# Design review: an antibody Fv against a Streptomyces acyl carrier protein

The target was an acyl carrier protein from an unclassified Streptomyces, possibly a single domain of a larger protein.

Target sequence: MDPIFSTVVTCLHKVLAREVPIEPETSIISDLGLDSLQMIELLLTVEDALQVELDFENMDMDCLESVDAFCRFVSTKG

Starting Fv: VH: EVQLQESGPSLVKPSQTLSLTCSVTGDSITSQVRSWIRKFPGNKLEYMGYIRQDGSTYYHPSLKSRISITRDTSKNQYYLQLNSVTTEDTATYYCASGLGDVWGAGTTVTVSS VL: DIVLTQSPATLSVTPGDSVSLSCRASQSVMKFFHWYQQKSHESPRLLIKYASIRASGIPSRFSGSGSGTDFTLSINSVETEDFGMYFCQQIFDGPSTFGGGTKLEIK

This is the structural model for those sequences.
Amino acid sequence: MDPIFSTVVTCLHKVLAREVPIEPETSIISDLGLDSLQMIELLLTVEDALQVELDFENMDMDCLESVDAFCRFVSTKG
Amino acid sequence: EVQLQESGPSLVKPSQTLSLTCSVTGDSITSQVRSWIRKFPGNKLEYMGYIRQDGSTYYHPSLKSRISITRDTSKNQYYLQLNSVTTEDTATYYCASGLGDVWGAGTTVTVSS
Amino acid sequence: DIVLTQSPATLSVTPGDSVSLSCRASQSVMKFFHWYQQKSHESPRLLIKYASIRASGIPSRFSGSGSGTDFTLSINSVETEDFGMYFCQQIFDGPSTFGGGTKLEIK
Repeated sequence: MDPIFSTVVTCLHKVLAREVPIEPETSIISDLGLDSLQMIELLLTVEDALQVELDFENMDMDCLESVDAFCRFVSTKG
Repeated sequence: EVQLQESGPSLVKPSQTLSLTCSVTGDSITSQVRSWIRKFPGNKLEYMGYIRQDGSTYYHPSLKSRISITRDTSKNQYYLQLNSVTTEDTATYYCASGLGDVWGAGTTVTVSS
Repeated sequence: DIVLTQSPATLSVTPGDSVSLSCRASQSVMKFFHWYQQKSHESPRLLIKYASIRASGIPSRFSGSGSGTDFTLSINSVETEDFGMYFCQQIFDGPSTFGGGTKLEIK
């Protein structure tokens, strides 16, 4: 299992406060129903867990259309 | 396909409690944020509040003293209670899922004596 | 509350015209911003999520842009089924708020 993928899933479960099935094609912005506070918390939690910096103002929100796309985006920030 | 349907009274008297039910089919109510939104005469929309996946709630500050959003996961339903209604609460009430991908059909509630 | 100001209040156009609808937020909402369409006797329909992502099933003639305080919904080559009300919404700070709407009507 890709370590970035497993870390992102852990962050999602933490923000959602429950363990739900999450697949590479799962849409963060459409399938999980995060509110704005949860979305910001997710992004900050991922930043901390992977020691990356995400530019929320300029970030292409298309990277949140799937967990796989988000993992690819995050992997470019190391 | 996810569907949401509001049910409840179409007429409520001032000072009473408005109680509405949203029935969700095609999805578990705990899979997404579930919200209540109302549209006043004159096309003004107001986001009333929501219940998150973990059961915590957020309410519009102007409604916080008289609103309650709850759920029953065994029935796959969530609820709106609005206490002490006035004629200014006359509106079409919608339940909605997540990012607003799916809205119920809406139910018109008139508050009148 | 974050105030969303939509302009113009009404747009009168002929089918085939291209139009832009504006929404301004009283403070930055980053990209936590949605657009909705509501036709007569229907529920609102999500058009654009997170400022620029078309919702499922929305035709490519609809597009959104902006970040922060200034947002635009564009409709290229308006079709007869596009007439109705358009609302913007911010989802950055609870409570979420809506704009007052823009009515798109036939000229």

Every structure and outcome here was computed, and no affinity was measured. Residues are numbered sequentially along each chain, not by an antibody scheme.

The starting VH sat against the target loop spanning L32 to D35. VH R52 formed a salt bridge with target D35, VH Y50 hydrogen-bonded to it, and VH V33 lay against it. VH Q53 hydrogen-bonded to the loop's backbone and to target Q38.

VL covered a more hydrophobic surface. VL F32 rested on the target helix at S36, M39 and I40, with VL F92 also on I40 and the VL I91 backbone hydrogen-bonded to S36. VL Y50 and I53 shared target I29 and M61, while VL M30 met target F56. Each mutant was built on the current lead, initially this design, and compared with it.

## VL Y50H/F92I

This mutant ranked far worse than the starting design, which remained the lead. VL Y50, in CDR-L2, had covered target I29 and M61, and VL F92, in CDR-L3, had covered target I40. No reliable pose emerged for the mutant, so its contacts were unknown. Histidine is smaller and more polar than tyrosine, and isoleucine lacks phenylalanine's flat face, so either may have covered its hydrophobic patch poorly.

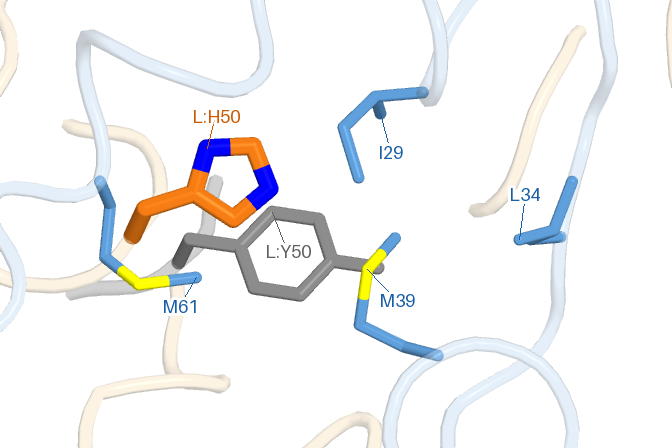
VL Y50H near target I29, L34, M39 and M61, with the old side chain in gray, the new one in orange and target residues in blue. These views use one predicted model apiece and draw its polar contacts as dashes; the text counts only contacts that most of the models share.

## VH V33F/VL I91D

The pair outperformed the starting design in silico and became the current lead. In CDR-H1, valine had reached only target D35, whereas phenylalanine also lay against L34. In CDR-L3, VL D91 kept the backbone hydrogen bond to target S36 and packed against that serine too. A larger ring on the loop and a polar neighbor for the serine could both have helped, despite the loss of the hydrogen bond from VH Q53 to target Q38.

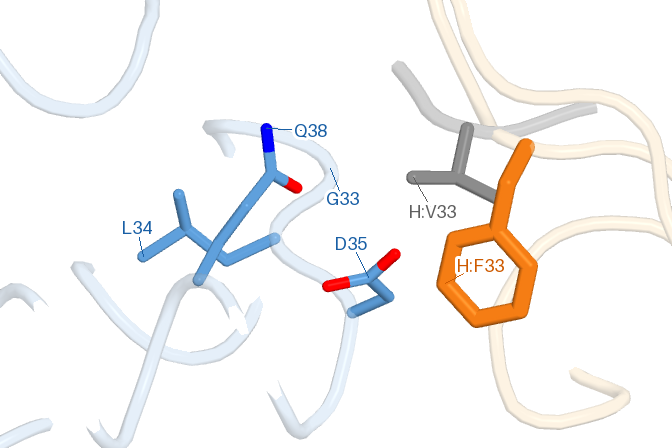
VH V33F beside target G33, L34, D35 and Q38.

## VH F33R/R52Q

These mutations ranked worse and were dropped. VH R33 only grazed target D35 and left L34, while VH Q52, in CDR-H2, gave up the salt bridge and found no lasting partner. Hydrogen bonds also disappeared from VH Y50 to target D35, from VH Q53 to the target G33 backbone, and from VL S67 to the target E57 backbone. An arginine elsewhere near D35 apparently could not stand in for the original arrangement.

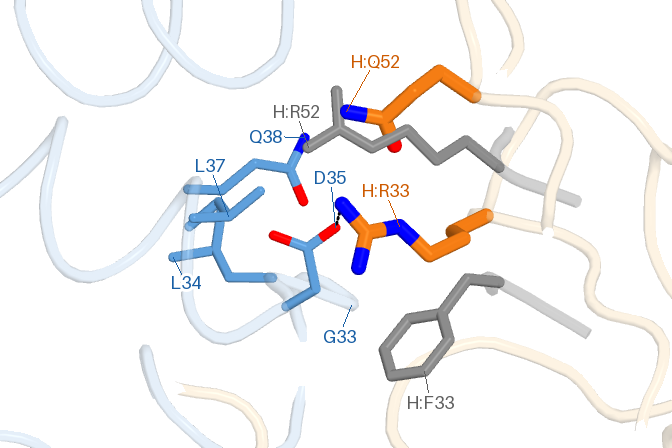
VH F33R/R52Q with target G33, L34, D35, L37 and Q38.

## VL M30L/I53L

Ranking better, this mutant took over as the current lead. VL L30, in CDR-L1, touched target F56 and E57 just as methionine had in the previous lead. VL L53, in CDR-L2, kept target M61 and D62 but no longer reached I29 or E65. Both positions stayed hydrophobic and may have fitted more comfortably, but the contacts did not explain the gain.

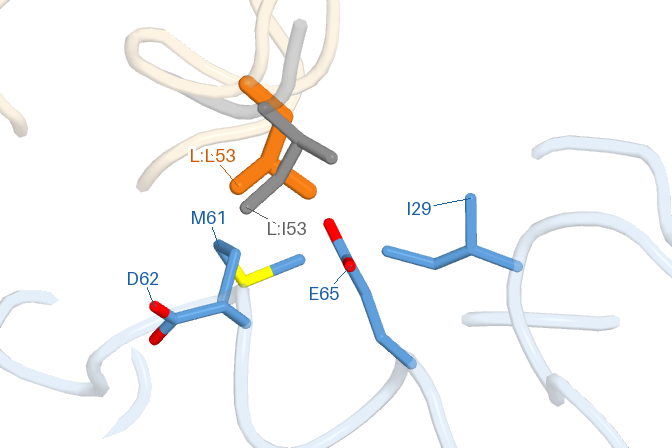
VL I53L among target I29, M61, D62 and E65.

## VH R52Y/Y58V

This CDR-H2 pair underperformed the current lead in silico and was not kept. VH Y52 still touched target Q38 and lay against D35, but offered a neutral hydrogen bond in place of the salt bridge. VH V58 lost the tyrosine's contact with target L37, presumably being too short. A new contact between VH F33 and target G33 did not appear to compensate.

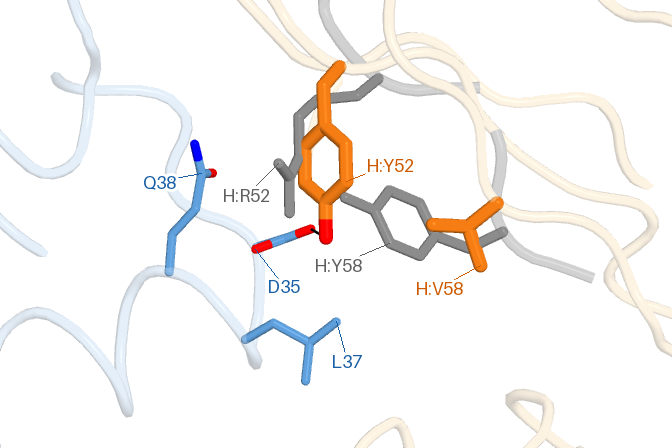
VH R52Y/Y58V facing target D35, L37 and Q38.

## VH Y50V/VL Y50L

Replacing both tyrosines gave a worse ranking, and the lead stood. VH V50, in CDR-H2, had no hydroxyl to offer target D35 and lost steady contact altogether. VL L50 kept target I29 and M61 and added M39, as suits an aliphatic side chain on a hydrophobic patch. VH Q32 also gained a hydrogen bond to the target S30 backbone, and VH F33 reached target G33. The loss at D35 was the likelier cause, though it was not isolated.

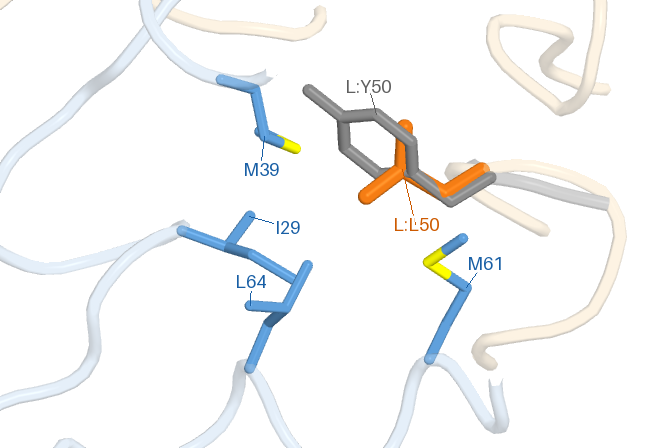
VL Y50L with target I29, M39, M61 and L64.

## VH F33V/R52N

The mutant fell far below the current lead in silico and was discarded. Returning to valine at VH 33 gave up target L34, and VH N52 hydrogen-bonded to target Q38 instead of pairing with D35. VH Y50 lost D35 as well, and the backbone hydrogen bond from VL D91 to target S36 broke. New hydrogen bonds from the VH S31 backbone to target R18 and from VH Q53 to target Q38 seemed poor substitutes for the network around the aspartate.

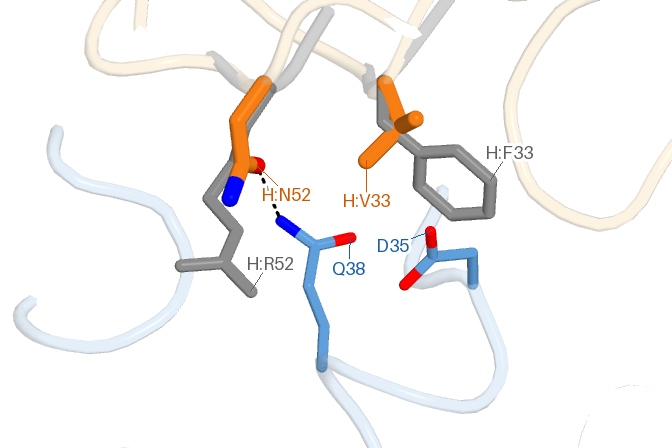
VH F33V/R52N near target D35 and Q38, with the old binder laid onto the new pose.

## VH R52Y/VL D91I

This combination ranked far worse, leaving the lead unchanged. The pose shifted: VH Y52 hydrogen-bonded to target E41, VH Y50 left target D35, and both VH F33 and Y50 met target L37. VL I91 merely brushed target S36 and I40, without the backbone hydrogen bond. Isoleucine had supported that bond in the starting design, and VH Y52 had stayed on D35 in an earlier mutant, so the shift may have required the two together.

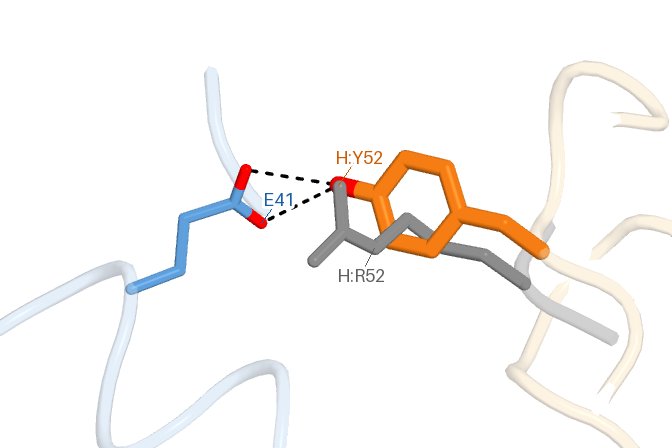
VH R52Y and target E41, with the old binder laid onto the new pose.

## VH Q32D/VL L53K

The pair underperformed in silico and was set aside. In CDR-H1, VH D32 skimmed target G33 much as glutamine had. VL K53 made a salt bridge with target E65 but left M61 and D62, and framework residue VL K49 lost its contact with target I29. An exposed salt bridge may have been worth less than the hydrophobic cover it replaced. The added negative charge near an acidic target loop could also have contributed.

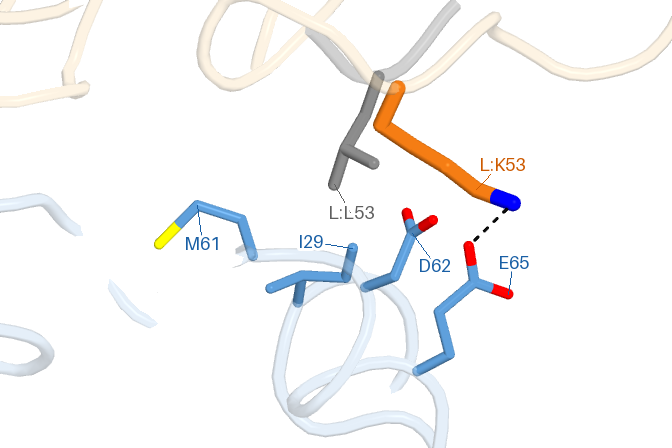
VL L53K with target I29, M61, D62 and E65.

## VL K31Y/F32Y

These CDR-L1 mutations ranked far worse and were not carried forward. In the lead, VL K31 hydrogen-bonded to the target M59 backbone and lay along M61, while VL F32 sat on target S36, M39 and I40. The mutant could not be placed with confidence. Tyrosine at 31 removed a flexible, charged donor, and tyrosine at 32 may have pushed a hydroxyl into a snug, largely nonpolar site.

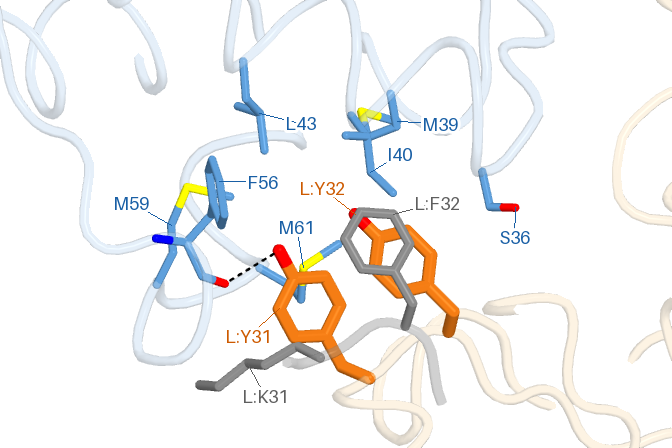
VL K31Y/F32Y amid target S36, M39, I40, L43, F56, M59 and M61.

## VH R34W/VL S52N

This mutant outperformed the current lead in silico and replaced it. Neither arginine nor tryptophan at VH 34, in CDR-H1, made steady contact with the target. VL N52, in CDR-L2, just reached target D60, where serine had lacked a regular partner. VH Q53 exchanged its hydrogen bond to the target G33 backbone for simple packing. These small differences did not account for the gain, which may have been indirect.

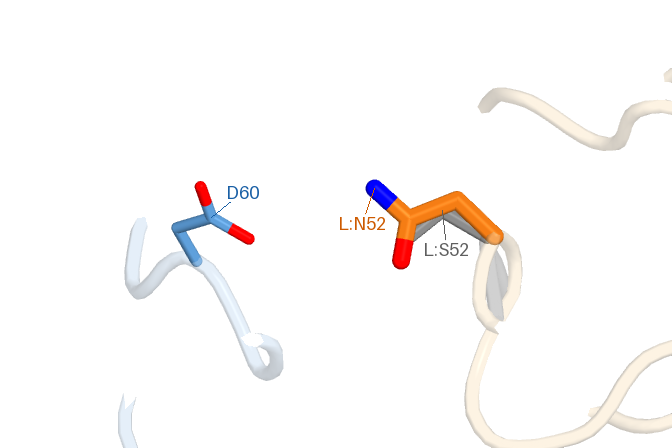
VL S52N next to target D60.

## VH Y50W/VL F92L

A far worse ranking ruled this pair out. VH W50 still lay against target D35 but made no hydrogen bond, and VH Y58 lost target L37. VL L92 stayed on target I40 with a smaller side chain. VH F33 and Q53 gained packing and a backbone hydrogen bond, respectively, at target G33. Bulk at VH 50 seemed no replacement for the hydroxyl, although both mutants that removed VL F92 fared very poorly, so that ring may have mattered too.

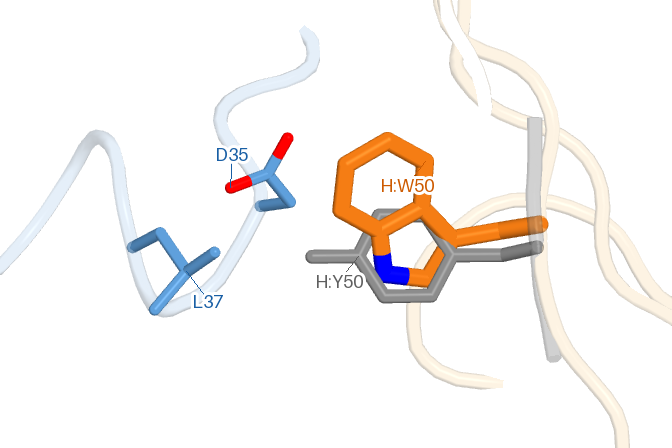
VH Y50W beside target D35 and L37.

## VL S28Y/F32Y

The mutant ranked far worse, and the current lead was retained. In CDR-L1, VL S28 had only brushed target E57, while VL F32 had covered target S36, M39 and I40. Again no dependable pose was found. F32Y was common to this result and the one with K31Y, which made its hydroxyl the main suspect, though it was never tested alone.

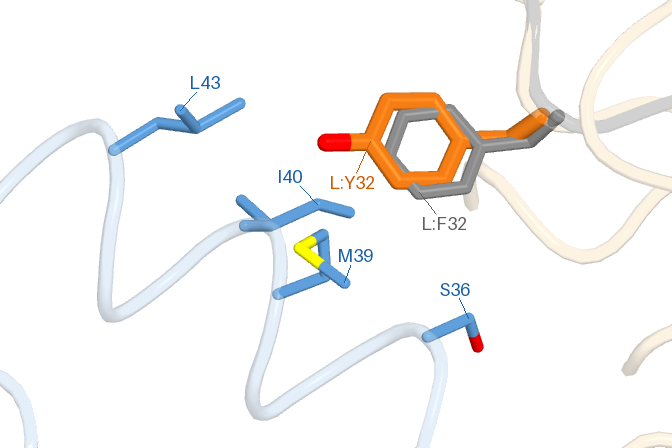
VL F32Y with target S36, M39, I40 and L43.

## VH Y50K/R52Y

Exchanging the charged and aromatic roles underperformed in silico, so the lead stayed. VH K50 formed a salt bridge with target D35 and VH Y52 hydrogen-bonded to it, preserving both kinds of interaction. However, VH 52 lost target Q38 and VH Y58 lost target L37, while VH F33 and Q53 made the same gains at target G33 as with Y50W. The placement of the charge and hydroxyl probably mattered as well as their presence.

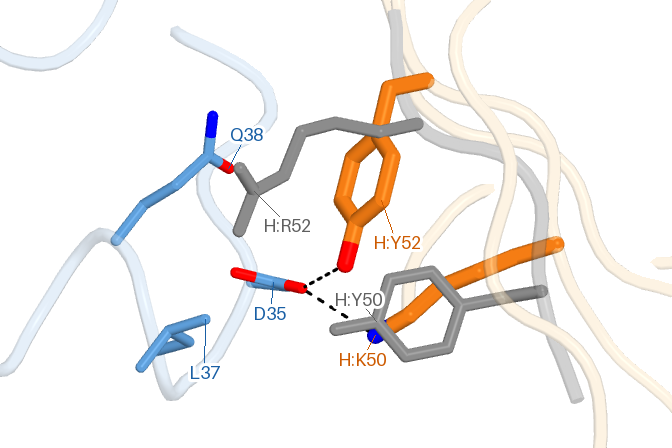
VH Y50K/R52Y around target D35, L37 and Q38.

## VH Y58E/VL L30A

This pair ranked better and became the current lead. VH E58 kept the contact with target L37 that valine had lost, perhaps through its longer side chain. VL A30 still touched target E57, and VL S28 gained a hydrogen bond to that glutamate, possibly because alanine left more room. VH R52 no longer touched target Q38. Neither mutation could be credited separately.

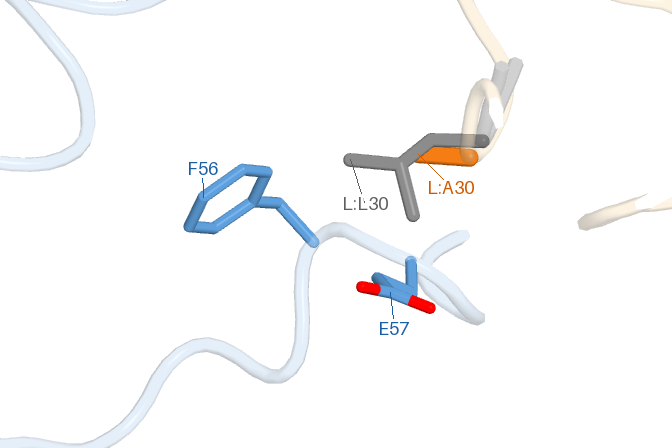
VL L30A near target F56 and E57.

## The final design

The best design carried VH V33F/R34W/Y58E and VL M30A/S52N/I53L/I91D. It ranked far better than the start, with a confidently predicted interface.

Final Fv: VH: EVQLQESGPSLVKPSQTLSLTCSVTGDSITSQFWSWIRKFPGNKLEYMGYIRQDGSTEYHPSLKSRISITRDTSKNQYYLQLNSVTTEDTATYYCASGLGDVWGAGTTVTVSS VL: DIVLTQSPATLSVTPGDSVSLSCRASQSVAKFFHWYQQKSHESPRLLIKYANLRASGIPSRFSGSGSGTDFTLSINSVETEDFGMYFCQQDFDGPSTFGGGTKLEIK

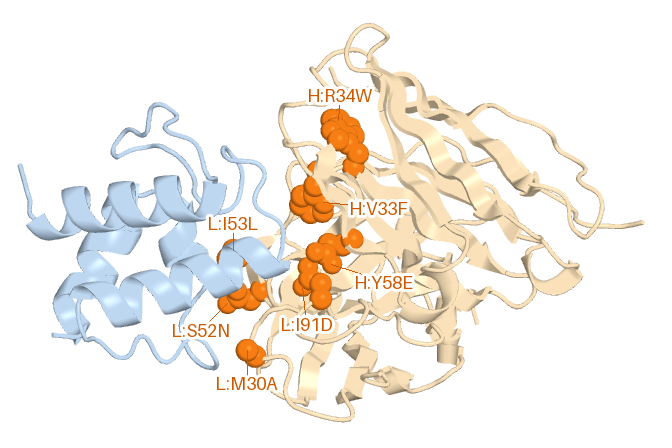
The whole final complex, with the target in pale blue, the binder in pale orange and side chains that differ from the start as orange spheres.

## What this target wants

The predictions favored surrounding target D35 with a positive charge from VH R52, a hydroxyl from VH Y50 and a ring from VH F33, which also covered target L34. Every mutant that replaced VH R52 or Y50 ranked worse, even when it supplied another salt bridge. VH Q53 added hydrogen bonds to target R18 and the L32 backbone, and VH 58 needed enough reach to meet target L37.

On VL, they favored phenylalanines at 32 and 92 over the target helix at M39 and I40, and tyrosine at 50 and leucine at 53 around target M61. VL K31 hydrogen-bonded to the target M59 backbone, and VL D91 to target S36 through its own backbone. Small residues at VL 28 and 30 suited target E57.

The changes to avoid, by these predictions, were rearranging the partners of target D35, adding a hydroxyl at VL 32, and trading hydrophobic cover for a peripheral salt bridge. Because all mutations were made in pairs, each single-position preference remains an inference.